The target is a bacterial ferrous iron transporter FeoA-like domain-containing protein.

Target sequence: MNPLTASILPLCQLPAGESGRIRELAGNPQFCQRVRELGFGESAVVRKIGGRGPFVCAVNGNRIALNHDAAMNIFVELLARRA

Starting binder: HNPPPPLPPVGVILEGEMSEEELEEFVRNLIRYMMSIVEEAEERGERVRIEIRVAASDGLMRRFKRAVRRYIRRHRDEIPPEVIEALEDFLRSV

Structure prediction before any mutation:
Amino acid sequence: MNPLTASILPLCQLPAGESGRIRELAGNPQFCQRVRELGFGESAVVRKIGGRGPFVCAVNGNRIALNHDAAMNIFVELLARRA
Amino acid sequence: HNPPPPLPPVGVILEGEMSEEELEEFVRNLIRYMMSIVEEAEERGERVRIEIRVAASDGLMRRFKRAVRRYIRRHRDEIPPEVIEALEDFLRSV
């Protein structure tokens, strides 16, 4: 696999408390549109709160709970947290 | 002359396939998470109003609503009124 995507991971693998920037929405167009309407637009920042089934995260101040398949189809670039 | 503003919506995204067991577990854990929101606000002496928005295919939405209704029927006495109101408002939405 090319290194360009080495820091990109599915949302379900984002560690609790970490943040990532939305880079890719995989899945059919209807899923992608639904996800964008809830705040997962391009370049949105997502913070993983915790959990699994649901996976809970924060996006633009909104709390979002996702099932496994949904979290597998959202790809984020891990932010250099040094911050 | 105004109630406190609602918290930002709690969004729910369901995609793909879920067994009945997975769906029921998801509903249970979601509601417990919403209860934790209420509990944290109460610890701060605050009132909260929760709004739920759900994104799912028509079939999965129907199944999700059914699971939510069943959970409420079985556990109503264990669910804070703020969470019950949020769930019932969601169930009334089209």
């Amino acid at each position: 696999m090319n290194p360009l995507t080495a820091s990109i991971l599915p949302l379900c693998q984002l560690p609790a408390g970490e943040s990532g920037r939305i880079r890719e929405l995989a899945g059919n167009p209807q899923f992608c549109q639904r996800v964008r309407e809830l705040g997962f637009g391009e370049s949105a920042v997502v913070r993983k709160i915790g959990g699994r089934g649901p996976f809970v995260c924060a996006v633009n101040g909104n709390r979002i709970a996702l099932n496994h398949d949904a979290a597998m189809n959202i790809f984020v670039e891990l932010l250099a947290r040094r911050a | 002359h105004n109630p406190p503003p609602p918290l930002p919506p709690v969004g729910v995204i369901l995609e793909g396939e879920m067994s009945e067991e997975e769906l029921e577990e998801f509903v249970r854990n979601l509601i417990r998470y919403m209860m934790s929101i209420v509990e944290e606000a109460e610890e701060r002496g605050e009132r909260v109003r929760i709004e739920i928005r759900v994104a799912a295919s028509d079939g999965l939405m129907r199944r999700f609503k059914r699971a939510v209704r069943r959970y409420i029927r079985r556990h109503r006495d264990e669910i804070p009124p703020e969470v019950i109101e949020a769930l019932e408002d969601f169930l009334r939405s089209v």

All structures and binding effects here are computed, not measured, and may be mistaken.

## Step 1: Pro8→His + Ile13→Phe

The starting binder is the first reference. Its loop residue Pro8 rests against target Gly61 and Asn62. Ile13, on its first strand, sits in a hydrophobic pocket formed by target Val35, Leu38, Phe40, Ile64, Leu66 and Ala70.

The variant is predicted to bind less tightly than the reference and is set aside. His8 only grazes target Arg63. Phe13 keeps the backbone hydrogen bonds to target Ala65 and Asn67 but trades Phe40 and Ile64 for Phe31 and Ile74, so the ring may fit the pocket poorly.

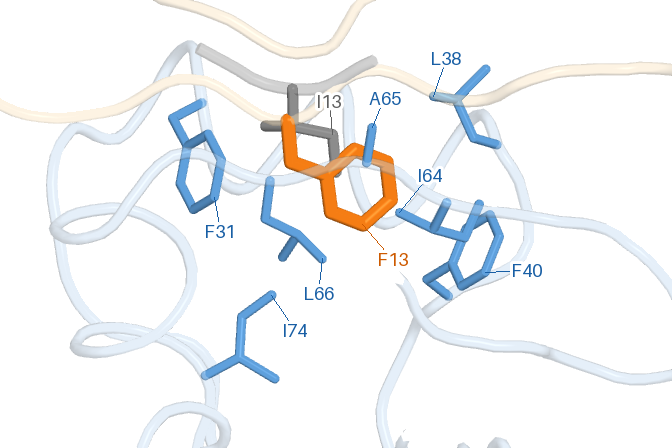
Ile13→Phe near target Phe31, Phe40 and Ile64, with the old side chain gray, the new one orange and target residues blue. Here and below, any dashes link polar atoms that lie close in one sampled model; only those that persist from model to model count as bonds in the text.

## Step 2: Glu15→Gly + Tyr33→Leu

In a binder loop, Glu15 touches target Phe31 and Ala70 and forms a salt bridge with Arg34. Tyr33, on the first helix, lies against target Val56 and Arg63, hydrogen-bonding to the latter.

These changes may make the binder more potent in the prediction, and the variant becomes the reference. Gly15 retains only a backbone hydrogen bond to target Asn67, while Leu33 keeps the packing without the hydrogen bond. Elsewhere, binder Ile13 reaches target Phe31, binder Glu40 forms a salt bridge with target Arg63, and binder Ala56 makes a backbone hydrogen bond to target Arg34. Both arginines find new partners, which may repay the losses.

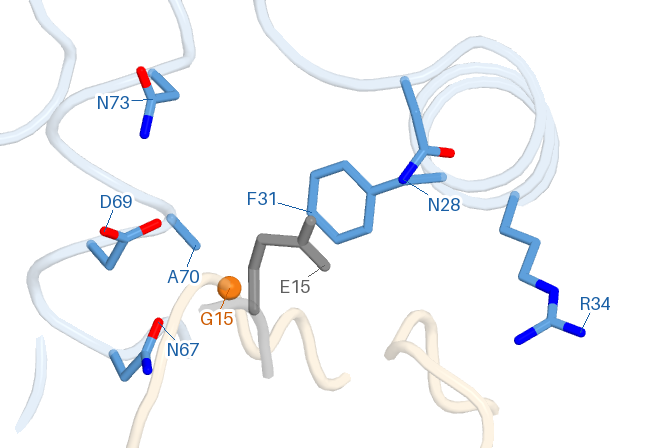
Glu15→Gly near target Phe31, Arg34 and Asn67.

## Step 3: Leu14→Phe + Phe26→Thr

Binder Leu14, on the first strand, leans on target Asn67. Phe26, on the first helix, covers target Pro54, Ala65, Leu66 and Asn67.

This variant is a drop, with far worse predicted binding. No reliable bound arrangement emerges, so its contacts cannot be read. Small, polar threonine plausibly cannot cover what the ring did, though either change could be responsible.

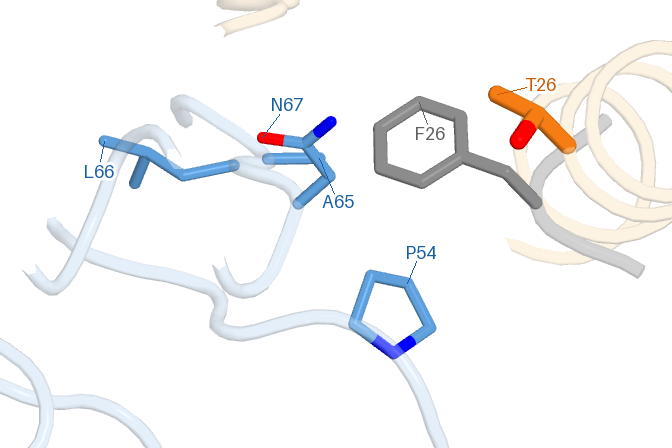
Phe26→Thr near target Pro54, Ala65 and Leu66.

## Step 4: Leu14→Tyr + Ile37→Val

Binder Leu14 contacts target Asn67, and the helix residue Ile37 contacts target Arg63.

The modelled complex is much weaker than the reference, which stays. Tyr14 reaches target Phe31, Asp69 and Ala70, while Val37 hardly meets Arg63. The binder shifts: its Gly11 loses backbone hydrogen bonds to target Arg63 and Ala65, and its Val10 bonds to Arg63 instead. Disturbed strand pairing probably outweighs the added contacts.

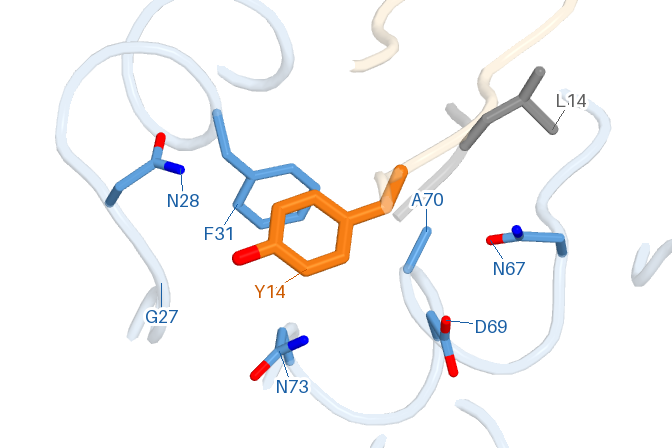
Leu14→Tyr near target Phe31, Asn67 and Asp69.

## Step 5: Pro9→Arg + Gly15→Asn

Both are binder loop positions. Pro9 touches target Asn62, and the Gly15 backbone bonds to target Asn67.

The pair leaves predicted potency about equal, so the reference stands. Arg9 still touches Asn62. Asn15 keeps the backbone bond, meets target Phe31 and Ala70, and hydrogen-bonds to Asp69. A new polar contact may merely replace one with water.

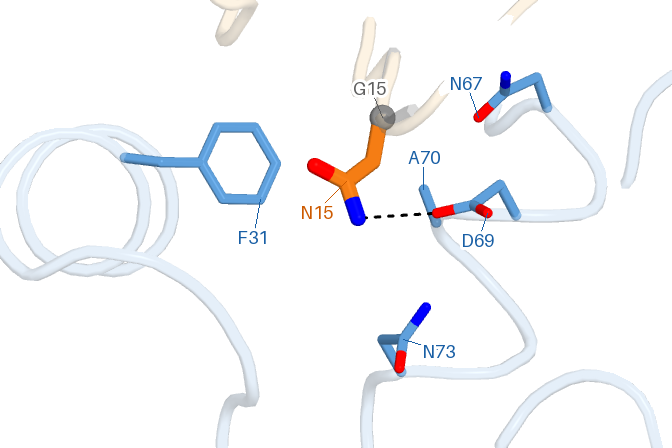
Gly15→Asn near target Phe31, Asn67 and Asp69.

## Step 6: Arg53→Gln + Ala55→Val

On the binder's second strand, Arg53 lies against target Leu38, and Ala55 against target Arg34 and Val35.

The prediction is no real gain, no real loss, and neither change is kept. Gln53 preserves the Leu38 contact, suggesting that charge is dispensable there. Val55 touches target Phe31, Arg34 and Leu38, exchanging some hydrophobic contact for more elsewhere on the same helix.

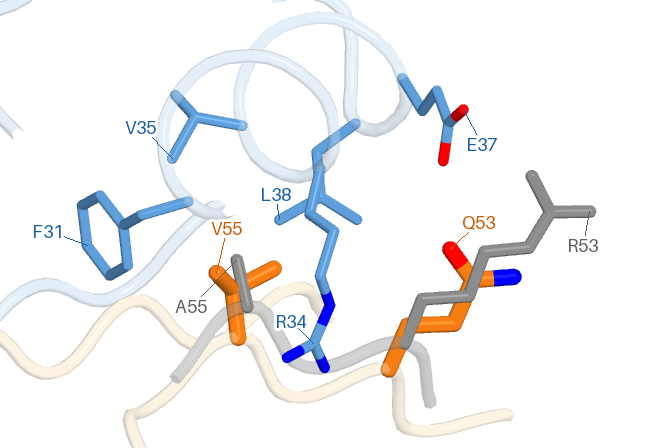
Arg53→Gln + Ala55→Val near target Phe31, Arg34 and Leu38.

## Step 7: Asn29→Gly + Ser57→Ala

Asn29, on the binder's first helix, rests on target Pro54. The loop residue Ser57 has no lasting contact with the target.

The variant is predicted to bind more tightly and becomes the reference, carrying both changes forward. Gly29 only skims Pro54, and Ala57 just brushes target Phe31. Shedding polar groups beside hydrophobic surfaces might help, but these faint contacts do not explain the gain.

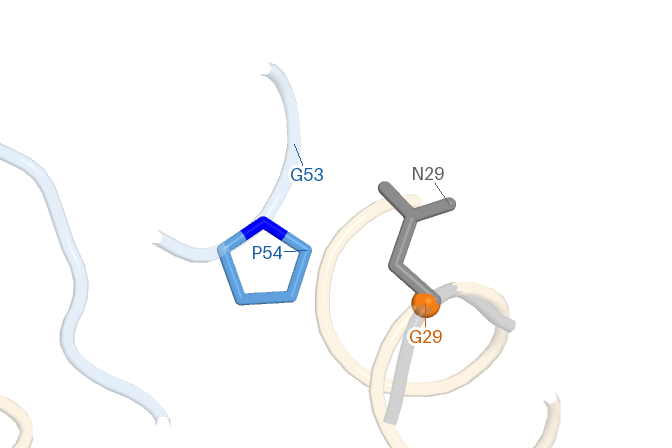
Asn29→Gly near target Gly53 and Pro54.

## Step 8: Leu14→Ser + Gly16→Asn

Binder Leu14 sits against target Asn67, and the backbone of loop residue Gly16 bonds to target Asp69.

These changes make the binder far less potent in the model and are discarded. Ser14 makes only faint contacts, although Asn16 adds packing and a hydrogen bond with Asp69. The cost could come from losing leucine's fit or glycine's backbone freedom.

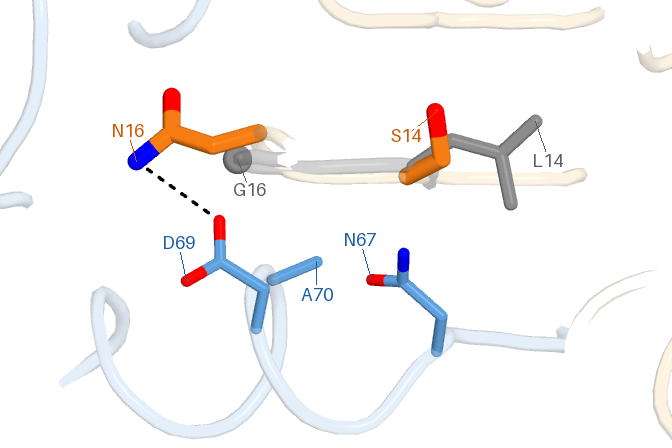
Leu14→Ser + Gly16→Asn near target Asn67, Asp69 and Ala70.

## Step 9: Val12→Phe + Ala56→Gly

Val12, on the binder's first strand, lightly touches target Leu38 and Ala65. Ala56, on the second, makes a backbone hydrogen bond to target Arg34.

This is a drop, expected to bind much worse. Phe12 presses against Ala65, and Gly56 loses steady contact. The ring may crowd the paired strands, while flexible glycine may loosen the hold on Arg34.

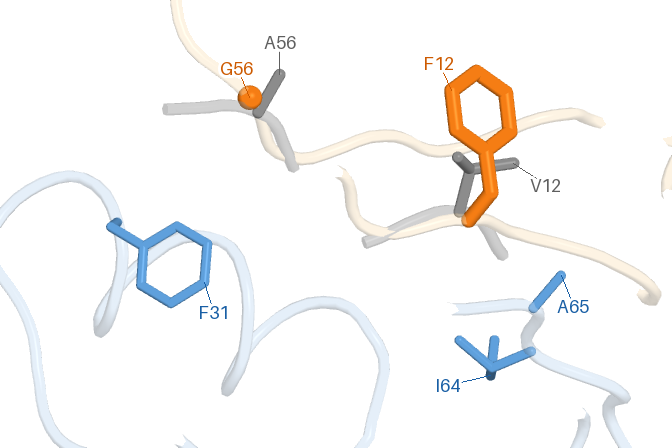
Val12→Phe + Ala56→Gly near target Phe31, Ile64 and Ala65.

## Step 10: Gly15→Asp + Ala56→Ser

Binder Gly15 and Ala56 bond through their backbones to target Asn67 and Arg34, respectively.

The modelled complex is about as tight as the reference, which is retained. Both bonds survive, and Asp15 adds contacts including a hydrogen bond to target Asn73. Binder Glu17 takes over from Gly16 in bonding to target Asp69. The backbone seems to matter more here than these side chains.

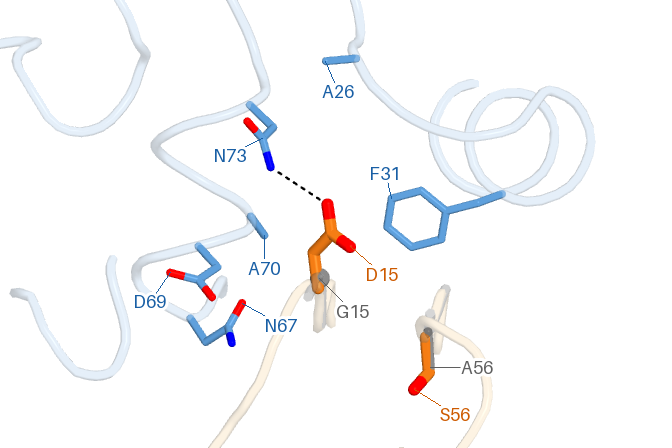
Gly15→Asp + Ala56→Ser near target Phe31, Asn67 and Asn73.

## Step 11: Ala55→Lys + Ala57→Met

Binder Ala55 touches target Arg34 and Val35, while Ala57 grazes target Phe31.

The changes lower predicted potency and are not kept. Lys55 forms a salt bridge with target Glu37, and Met57 settles against Phe31. However, binder Ile13 loses target Phe31, and binder Leu33 loses target Arg63. The longer side chains may gain their contacts at the expense of established ones.

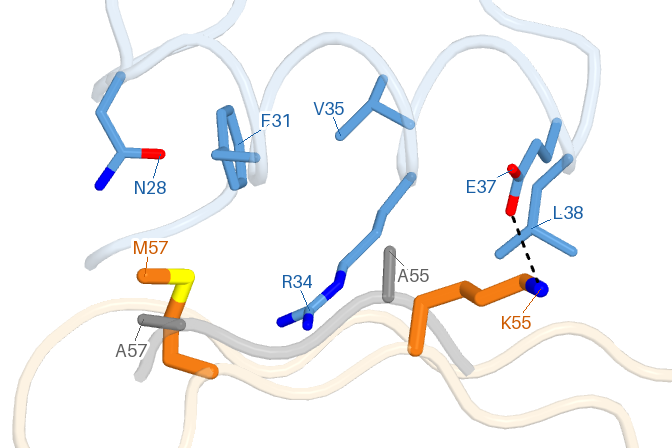
Ala55→Lys + Ala57→Met near target Phe31, Arg34 and Glu37.

## Step 12: Val12→Lys + Leu14→Tyr

These binder residues flank Ile13, with Val12 skimming target Leu38 and Ala65, and Leu14 meeting Asn67.

The variant is a drop, with far poorer computed binding and no dependable placement on the target. Tyr14 also accompanied the large loss in step 4, which makes it a suspect, but a long, charged Lys12 could disturb the strand too.

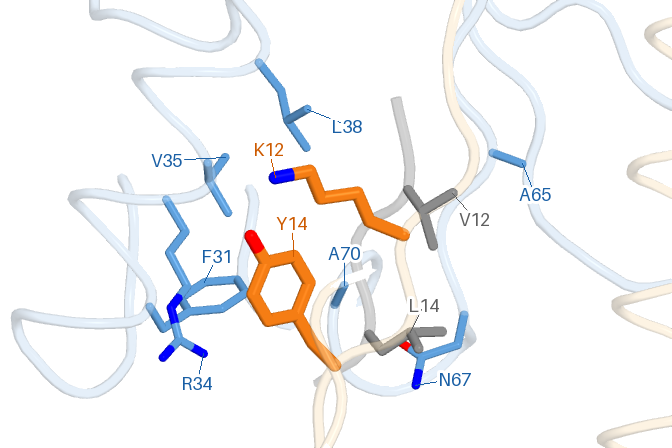
Val12→Lys + Leu14→Tyr near target Leu38, Ala65 and Asn67.

## Step 13: Val12→Ala + Leu33→Ile

Binder Val12 makes light contact with target Leu38 and Ala65, and Leu33 lies against target Val56 and Arg63.

The variant is predicted to bind about as tightly, leaving the reference unchanged. Ala12 remains a marginal contact and Ile33 keeps leucine's partners, though binder Leu14 loses target Asn67. These modest aliphatic swaps appear to be tolerated.

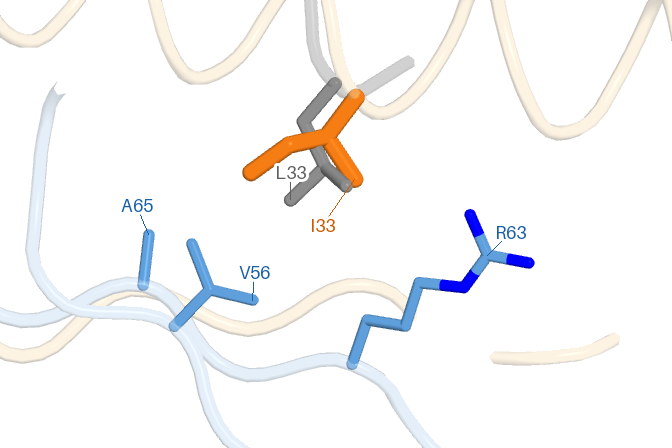
Leu33→Ile near target Val56, Arg63 and Ala65.

## Step 14: Val12→Tyr + Ile13→Val

Binder Val12 brushes target Leu38 and Ala65, while Ile13 fills the hydrophobic pocket.

Predicted potency falls sharply, and the reference stays. Val13 keeps its backbone bonds but no longer reaches target Val35, Leu38, Phe40 or Ile64. Tyr12 meets target Ala65, and binder Leu33 loses target Val56. An underfilled pocket and a bulky neighbor may both contribute.

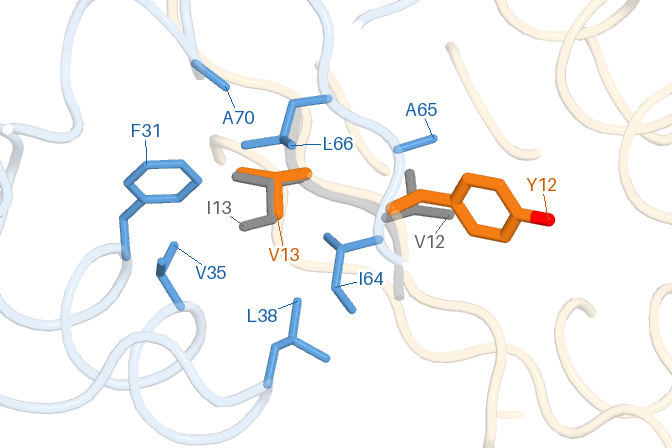
Val12→Tyr + Ile13→Val near target Val35, Leu38 and Ala65.

## Step 15: Ile13→Met + Phe26→Trp

Binder Ile13 spans the pocket, including target Phe31 and Ala70. Phe26 covers target Pro54 and Ala65 through Asn67.

This is a drop, modelled to bind worse. Met13 loses Phe31 and Ala70, while Trp26 adds contact with target Gly53 and a hydrogen bond to the Leu66 backbone. Unbranched methionine may fit less snugly, though the larger ring could also carry a cost.

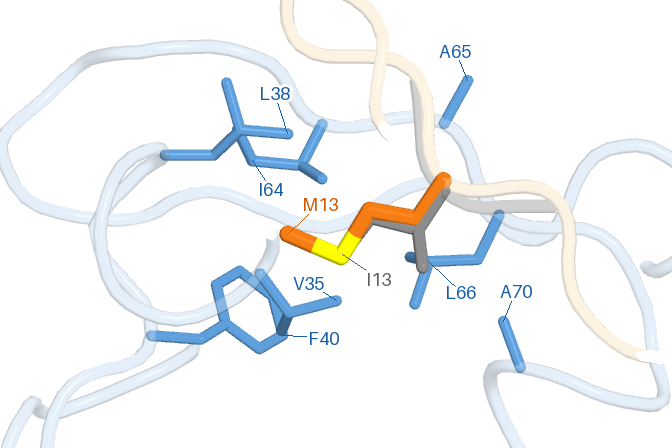
Ile13→Met near target Val35, Phe40 and Ala70.

## Step 16: Ile13→Arg + Leu30→Met

Binder Ile13 occupies the pocket, and the helix residue Leu30 lightly touches target Pro54 and Ala65.

The predicted complex is far weaker than the reference and is set aside. Arg13 keeps the backbone bonds but loses target Leu38, Phe40 and Ile64, while Met30 only grazes Pro54. Placing a charge at a hydrophobic site is the likelier problem.

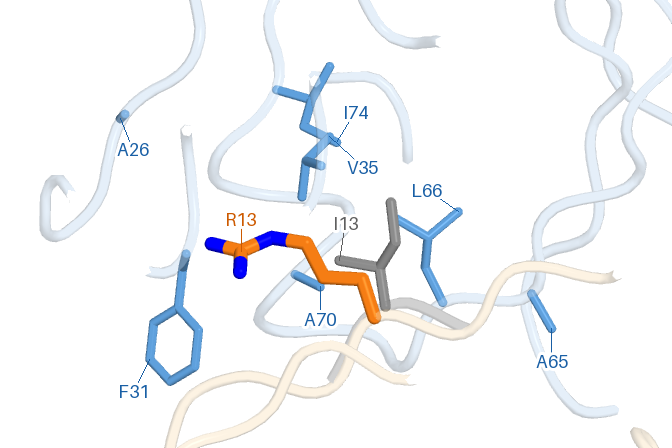
Ile13→Arg near target Phe31, Val35 and Leu66.

## Step 17: Gly15→Arg + Ala55→Leu

The binder's Gly15 backbone bonds to target Asn67, and Ala55 touches target Arg34 and Val35.

The binder is expected to be about equally potent, so neither change is kept. Arg15 adds a hydrogen bond to the target Ala26 backbone, and Leu55 extends to target Phe31 and Leu38. Binder Gly16 and Ala56 lose their backbone bonds to the target, perhaps cancelling those gains.

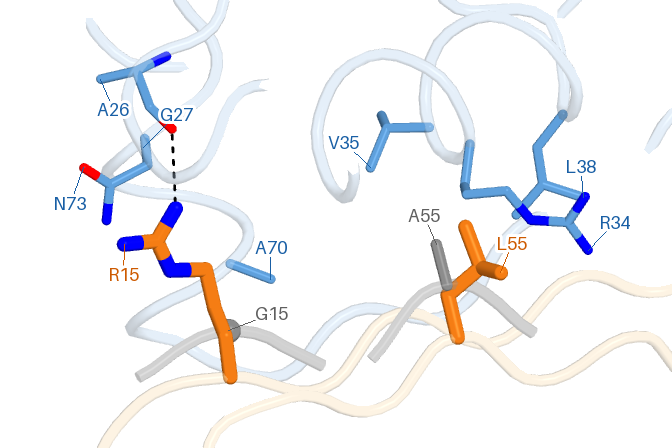
Gly15→Arg + Ala55→Leu near target Ala26, Arg34 and Leu38.

## Step 18: Val10→Ile + Gly29→Val

Val10, on the binder's first strand, skims target Arg63, and Gly29 skims target Pro54.

The prediction shows no clear gain or loss, and the reference stands. Ile10 remains marginal, while Val29 rests more fully on Pro54. Position 29 therefore seems not to require glycine.

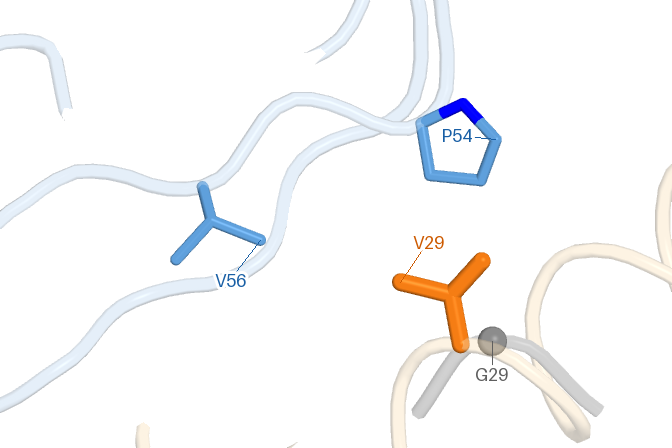
Gly29→Val near target Pro54 and Val56.

## What the predictions favor

The best design is the step 7 variant, carrying Glu15→Gly + Asn29→Gly + Tyr33→Leu + Ser57→Ala. It is predicted to bind far better than the start, with a confidently modelled interface.

Final binder: HNPPPPLPPVGVILGGEMSEEELEEFVRGLIRLMMSIVEEAEERGERVRIEIRVAAADGLMRRFKRAVRRYIRRHRDEIPPEVIEALEDFLRSV

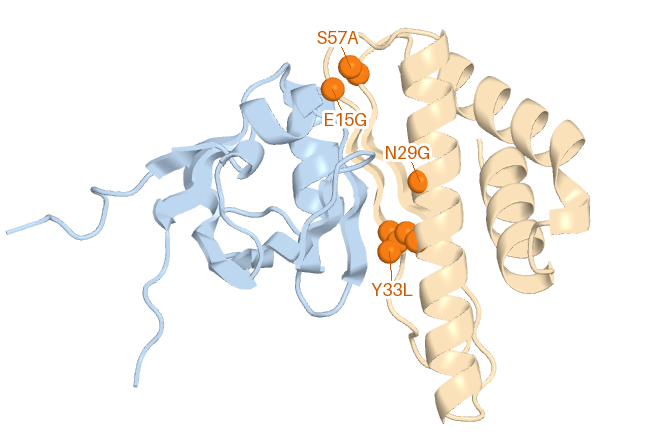
The final complex, with the target pale blue, the binder pale orange and side chains that differ from the start shown as orange spheres.

Because changes came in pairs, preferences at single positions are inferences. The predictions favor a binder strand whose Gly11 and Ile13 backbones pair with target Arg63, Ala65 and Asn67. Isoleucine at 13 suits the hydrophobic pocket, and every variant with a smaller, unbranched, aromatic or charged replacement fares worse. Beside it, the models favor valine or alanine at 12 and leucine at 14.

On the binder's helix, they favor Phe26 over target Pro54 and Leu66, leucine or isoleucine at 33, and Ile37 and Glu40 against target Arg63. Glycine or valine serves at 29. On the second strand, alanine, valine or leucine suits 55, with Ala56 or Ser56 keeping the backbone bond to target Arg34, followed by a small Ala57. Binder position 15 accepts glycine, asparagine, aspartate or arginine, all preserving the backbone bond to target Asn67.

The predictions argue against large side chains at 12, aromatics or serine at 14, and extra peripheral contacts that come at the cost of strand pairing or a well-filled pocket.